# Nanobody swaps against an Erythrobacter Rossmann fold protein

The starting design is a 118-residue nanobody that sits against a Rossmann fold domain-containing protein from Erythrobacter, using framework residues as well as its CDR loops. All structures and effects on binding described here come from computational prediction, not laboratory tests.

Target sequence: MAEQVVQTIGDLHESSLAAAKAFFDDHYDRTLELLGGENVKSLVIALPAAGPDHDDWRRTLARDLARAQTPKRVNVMGASNPDAAQEMLTYLRNAPGVTGQYLAAHE

Starting nanobody: QVQLVESGGGLVQAGGSLRLSCAASGSISIIKFMGWYRQAPGKQRDFLAVILNENYSAYADSVKGRFTISRDNAKNTAYLQMNSLKVEDTAVYYCAAMPKDNLDTQYWGQGTQVTVSS

Numbering is sequential along each chain and follows no antibody scheme.

The binder's Phe33, Tyr37, Phe47, Val50 and Met98 surround Tyr91 on a target helix. On the same helix, Glu87 forms a salt bridge with binder Lys32 and, together with Met88, packs against binder Leu52. In CDR2, Tyr56 hydrogen-bonds to target Asn81, and Ser57 makes a backbone-to-backbone hydrogen bond with target His106. Framework residues Asp61 and Lys64 form salt bridges with target Arg59 and Asp55, respectively.

Each trial is made on the parent, meaning the best design so far.

## Trial 1: Ser57 to Leu

This variant is a far poorer predicted binder than the parent. Leucine keeps the backbone bond to target His106 and adds packing against it, but binder Leu52 loses target Met88 and binder Tyr56 loses target Asn81. The larger side chain may unsettle the rest of CDR2.

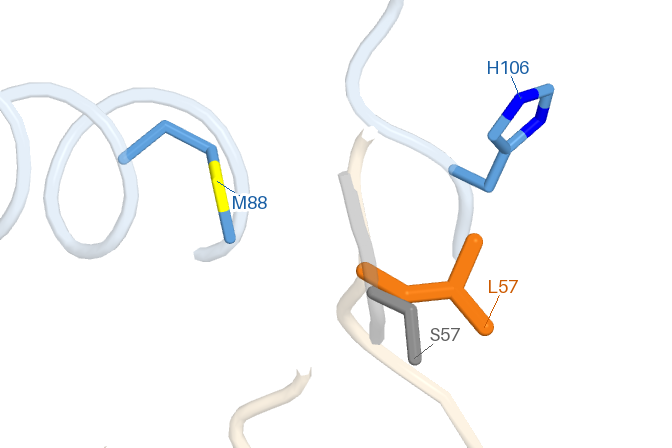
Binder Ser57 (old side chain, gray) to Leu (new, orange), with target Met88 and His106 (blue). Each close-up shows one of several predicted models, with close polar atoms joined by dashes; a bond that most other predictions lack is treated as absent in the text.

## Trial 2: Ser57 to Ala, Pro99 to Thr, Leu103 to Pro, Gln106 to Asp

The combination scores far below the parent, with no reliable pose. Binder Ser57 bonds to target His106 in the parent, while the three CDR3 residues have little or no steady contact. Changing where the prolines fall could reshape CDR3, but no swap is isolated.

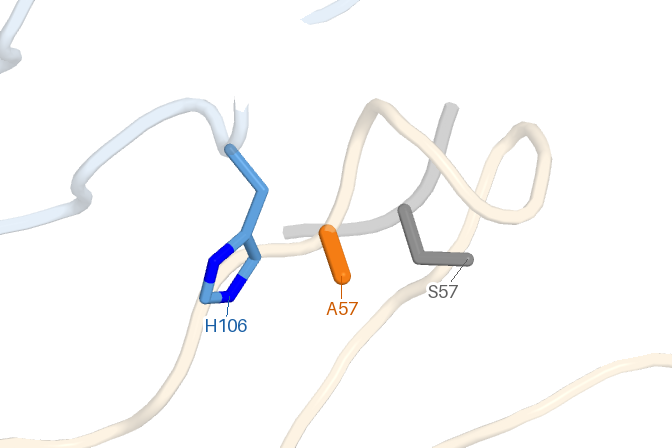
Ser57 to Ala, with target His106.

## Trial 3: Val50 to Met

Predicted binding falls far below the parent's. Like valine, methionine packs against target Tyr91, but binder Leu52 and Ala58 both lose target Met88. The longer side chain plausibly disturbs a close fit against the helix.

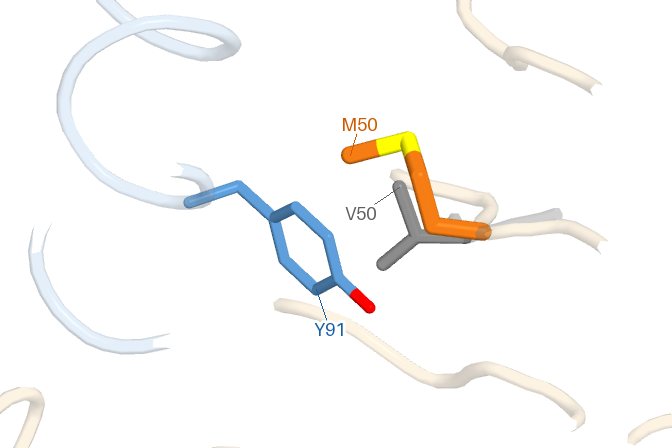
Val50 to Met, with target Tyr91.

## Trial 4: Val50 to Arg

Arginine here makes a much poorer predicted binder, and the model cannot place it with confidence. The swap puts a long, charged side chain where valine meets target Tyr91, in a largely hydrophobic patch that probably accommodates neither its size nor its charge.

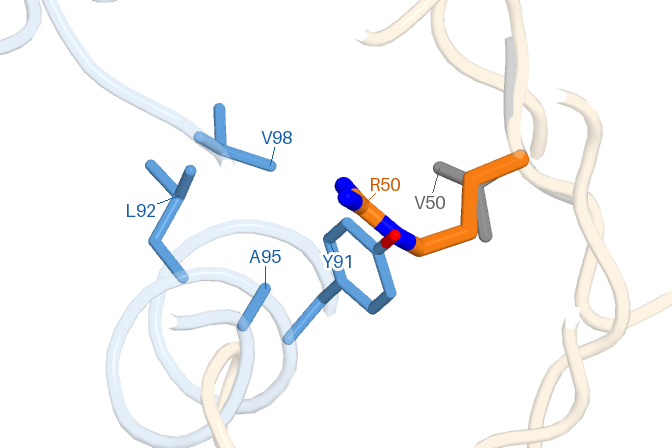
Val50 to Arg, laid onto the parent's pose, with target Tyr91, Leu92, Ala95 and Val98.

## Trial 5: Val50 to Gly, Asn55 to Tyr, Tyr59 to His, Asp104 to Glu

These swaps score far below the parent, and the pose shifts. Binder Tyr55 gains hydrogen bonds to target Asn81 and His106, His59 trades target His106 for a backbone bond with Arg59, and Glu104 packs against target Asn94. However, binder Gly50 and Phe47 no longer pack against target Tyr91. Loosening that cluster may outweigh the new contacts, though no single swap can be blamed.

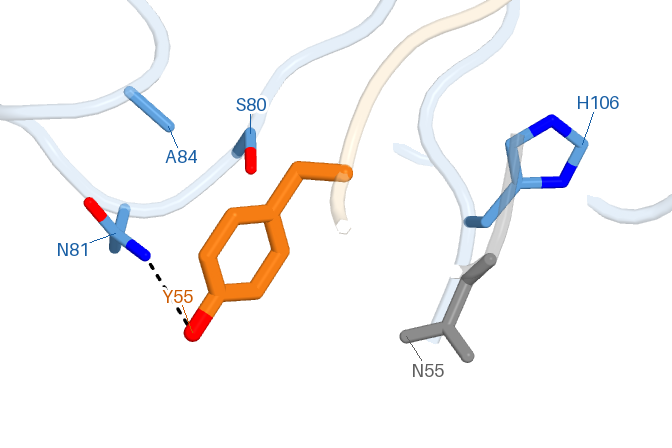
Asn55 to Tyr, with the parent laid onto the new pose, beside target Ser80, Asn81, Ala84 and His106.

## Trial 6: Ser57 to Glu

The result is a poorer predicted binder. The backbone bond to target His106 persists, and binder Tyr56 gains packing against target Asp83. These contacts do not explain the decline, although glutamate, like leucine, is considerably larger than serine.

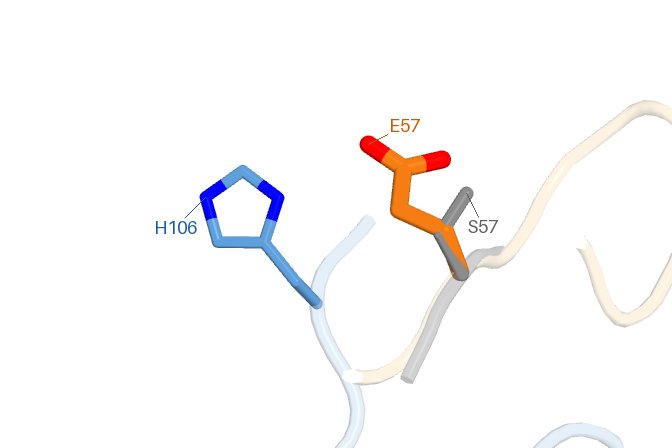
Ser57 to Glu, with target His106.

## Trial 7: Lys32 to Pro, Phe33 to Trp, Leu52 to Gln, Asn53 to Phe

This set scores far below the parent and yields no dependable pose. It removes the lysine that pairs with target Glu87, enlarges the ring against target Thr90 and Tyr91, puts a polar group by target Met88, and adds bulk near Glu87. Any of these could spoil the fit along the helix.

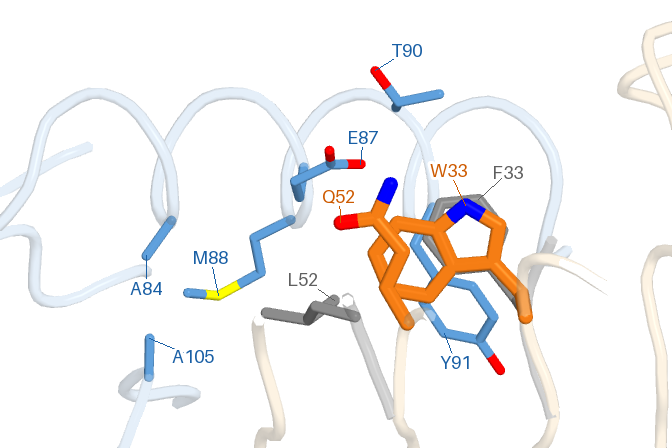
Phe33 to Trp and Leu52 to Gln, laid onto the parent's pose, with target Ala84, Glu87, Met88, Thr90, Tyr91 and Ala105.

## Trial 8: Tyr56 to Phe

Phenylalanine scores below the parent. Without the hydroxyl, the hydrogen bond to target Asn81 disappears. The ring keeps target Ala84 but exchanges Asn81 and Glu107 for Glu87, Met88 and Ala105. This suggests that the hydroxyl helps position the ring at the polar edge of the site.

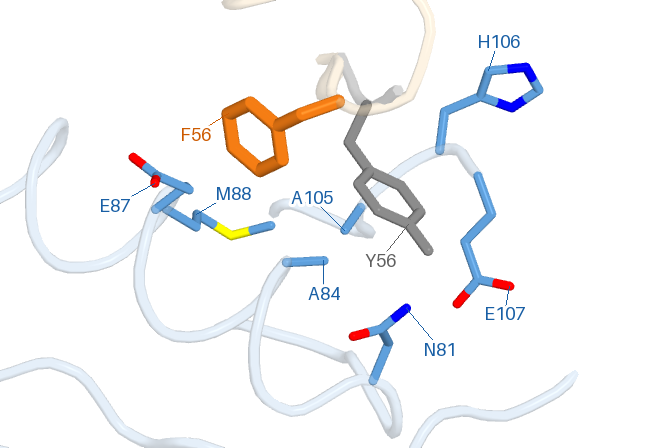
Tyr56 to Phe, with target Asn81, Ala84, Glu87, Met88, Ala105, His106 and Glu107.

## Trial 9: Asn55 to Gly

The glycine variant is a poorer predicted binder. Both residues only graze target His106 and Glu107, but binder Leu52 loses target Met88 and binder Tyr59 loses His106. Glycine's flexibility may loosen CDR2.

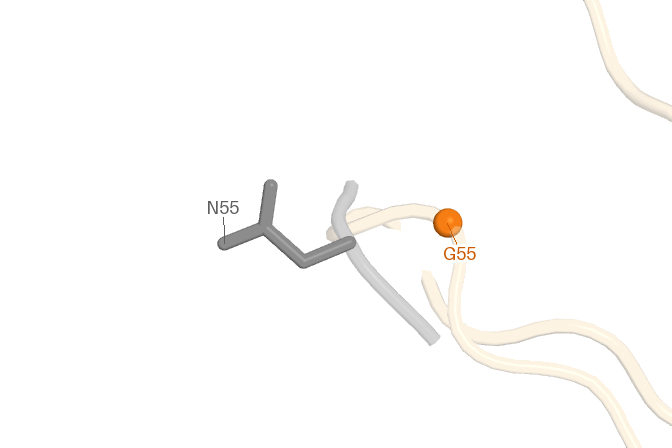
Asn55 to Gly, with no target residue close enough to be drawn.

## Trial 10: Asn53 to Val

This swap scores well below the parent, a large drop. Asparagine brushes target Glu87, whereas valine makes no steady contact, and binder Glu54 now lies near that like-charged glutamate. A polar side chain probably suits this acidic spot, or supports the shape of the loop.

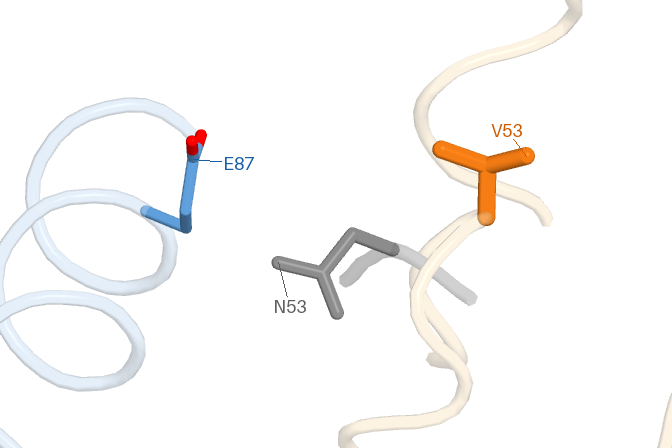
Asn53 to Val, with target Glu87.

## Trial 11: Ala58 to Pro

Proline gives a far poorer predicted binder. It still packs against target Met88, but neighbouring binder Ser57 loses its backbone bond to target His106, and binder Phe47 leaves target Tyr91. Proline's ring restricts the backbone and likely distorts the stretch that pairs with the target.

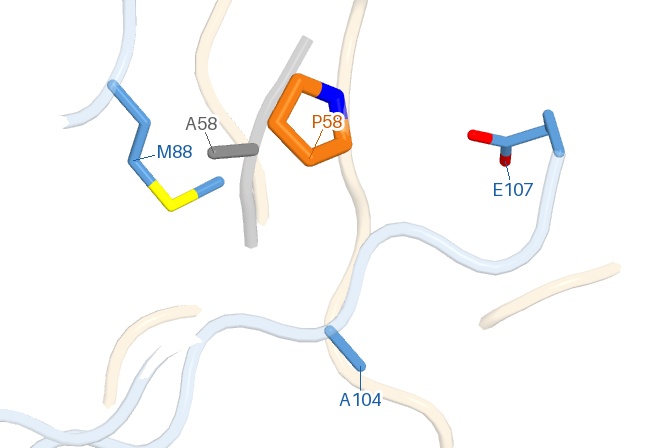
Ala58 to Pro, with target Met88, Ala104 and Glu107.

## Trial 12: Asp104 to Glu

This variant is a better predicted binder and becomes the parent. The CDR3 side chain grows longer and keeps its charge, making only marginal contact with target Asn94 before and after. Binder Ala58 and Asp61 lose packing against target Met88 and Tyr102, so the contacts leave the gain unexplained.

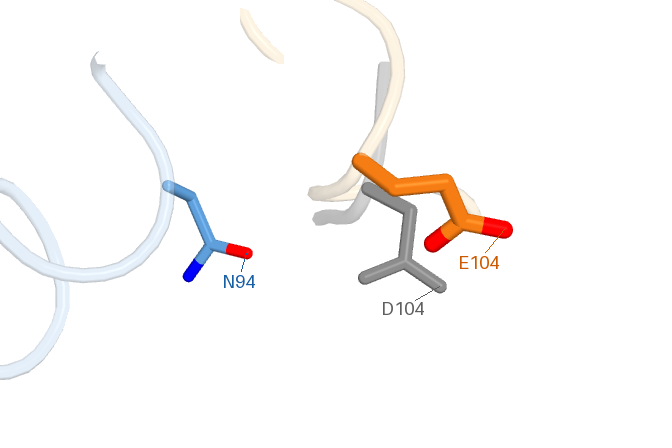
Asp104 to Glu, with target Asn94.

## Trial 13: Val50 to Ser, Asn53 to Lys, Asn55 to Ser, Ser57 to Gly

Together these score far below the parent, with no trustworthy pose. In the current parent, binder Val50 rests on target Tyr91, Asn53 hydrogen-bonds to target Asp83, and Asn55 and Ser57 lie by target His106. Lost hydrophobic packing and a floppier CDR2 are possible causes that this trial cannot separate.

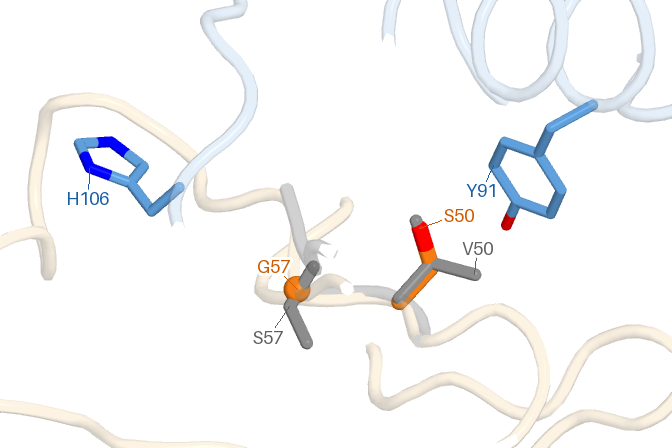
Val50 to Ser and Ser57 to Gly, laid onto the parent's pose, with target Tyr91 and His106.

## Trial 14: Asn55 to Val

Valine scores above the parent and is carried forward with Glu104. It packs against target Glu107, which asparagine only skims, and nothing else in the contacts changes. A side chain that engages the target's last residue appears useful, consistent with glycine's poorer result.

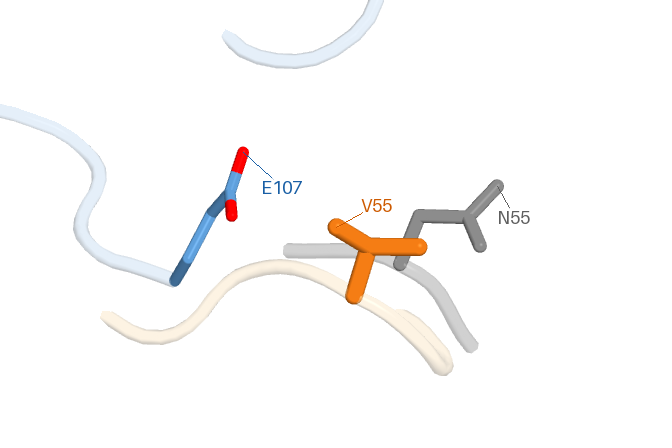
Asn55 to Val, with target Glu107.

## Trial 15: Met98 to Arg

The swap makes a poorer predicted binder. Methionine packs against target Tyr91, Asn94 and Ala95. Arginine packs only against Tyr91 but hydrogen-bonds to the backbone of Tyr91 and Asn94, while binder Lys64 loses its salt bridge with target Asp55. In this parent, the new bonds apparently do not make up for the losses.

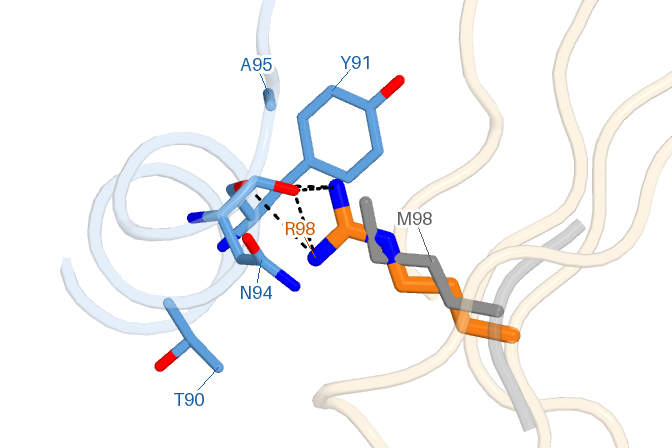
Met98 to Arg, with target Thr90, Tyr91, Asn94 and Ala95.

## Trial 16: Val55 to Arg, Ser57 to Thr, Met98 to Arg, Gln106 to Glu

The combination is a better predicted binder, and all four swaps enter the parent. Binder Arg55 replaces valine's packing with a salt bridge to target Glu107, and Thr57 keeps the backbone bond to target His106. Binder Arg98 bonds to the backbone of target Tyr91 and Asn94, this time packing against both, while binder Glu106 remains peripheral.

Nearby, binder Asn53 gains a hydrogen bond to target Glu87, and binder Tyr56 gains one to target Asp83. The salt bridge is a plausible contributor, but no swap can take the credit alone. Since Arg98 scores lower by itself, it either depends on its companions or is offset by them.

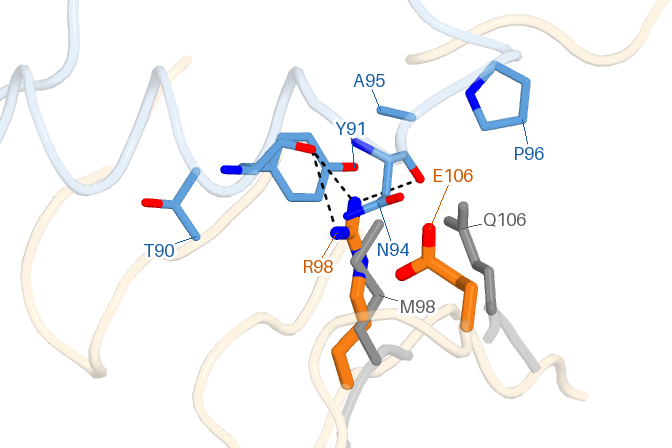
Met98 to Arg and Gln106 to Glu, with target Thr90, Tyr91, Asn94, Ala95 and Pro96.

## Trial 17: Phe33 to Met, Ala58 to Leu, Arg98 to Ile, Glu104 to Ile

This variant scores far below the parent, and its placement is uncertain. It gives up an aromatic ring against target Thr90 and Tyr91, along with arginine's bonds to the target backbone. It also adds bulk near target Met88 and removes a charge near target Asn94. The individual effects are unknown.

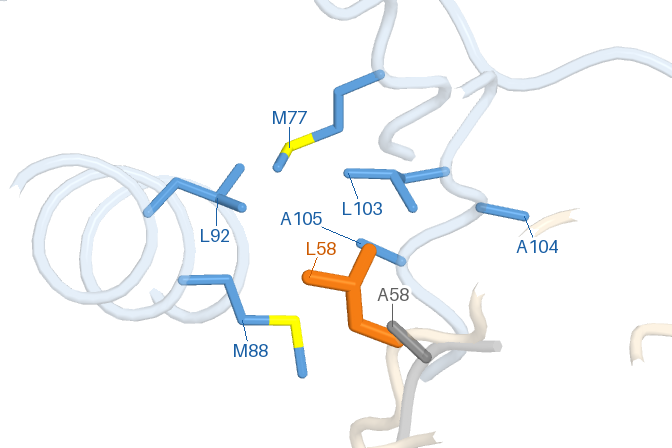
Ala58 to Leu, with target Met77, Met88, Leu92, Leu103, Ala104 and Ala105.

## Trial 18: Tyr59 to Thr

Threonine is the poorer predicted binder. Both residues touch only lightly around target Tyr102 and Leu103, but binder Leu52 loses target Tyr91, and binder Tyr56 moves its hydrogen bond from target Asp83 to Asn81. The aromatic ring may help indirectly by supporting CDR2.

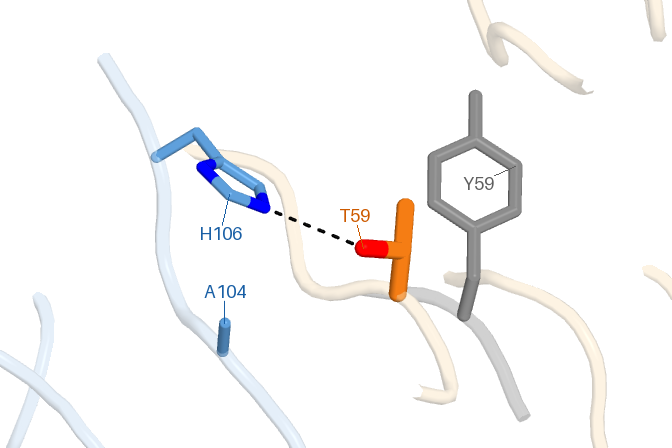
Tyr59 to Thr, with target Ala104 and His106.

## The final design

The best design comes from trial 16 and carries Asn55 to Arg, Ser57 to Thr, Met98 to Arg, Asp104 to Glu and Gln106 to Glu. It is a far better predicted binder than the start, with a confidently modelled interface.

Final nanobody: QVQLVESGGGLVQAGGSLRLSCAASGSISIIKFMGWYRQAPGKQRDFLAVILNERYTAYADSVKGRFTISRDNAKNTAYLQMNSLKVEDTAVYYCAARPKDNLETEYWGQGTQVTVSS

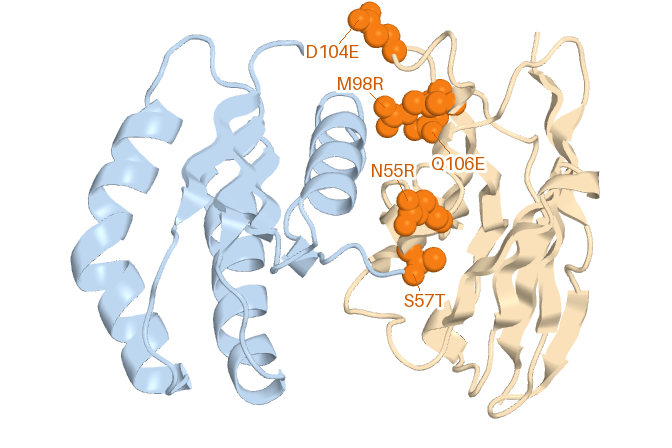
The whole final complex, with the target pale blue, the binder pale orange and side chains that differ from the start as orange spheres.

## What this target wants

The predictions favor a close, largely hydrophobic fit around target Tyr91, supplied by binder Phe33, Tyr37, Phe47, Val50 and Leu52. Position 50 appears to need a compact nonpolar side chain: methionine and arginine both score far lower, as do the combinations containing glycine or serine.

Around that core, the predictions favor polar partners for the target's acidic residues. Binder Lys32 and Asn53 meet target Glu87, and the hydroxyl-bearing Tyr56 meets target Asp83. Binder position 55 does well reaching target Glu107, with valine alone or arginine in combination. Binder Asp61 keeps its salt bridge with target Arg59.

The backbone pairing with target His106 is best served by serine or threonine at binder position 57, with Ala58 and Tyr59 retained. In CDR3, Glu104 is preferred over aspartate for unclear reasons, and Arg98 is supported only alongside its companion swaps.

The predictions argue against long side chains at binder positions 50 and 57, valine at 53, glycine at 55, proline at 58, and removing the hydroxyl at 56. A new local contact is a poor guide by itself, since several lower-scoring variants gain one while CDR2 loses contacts elsewhere.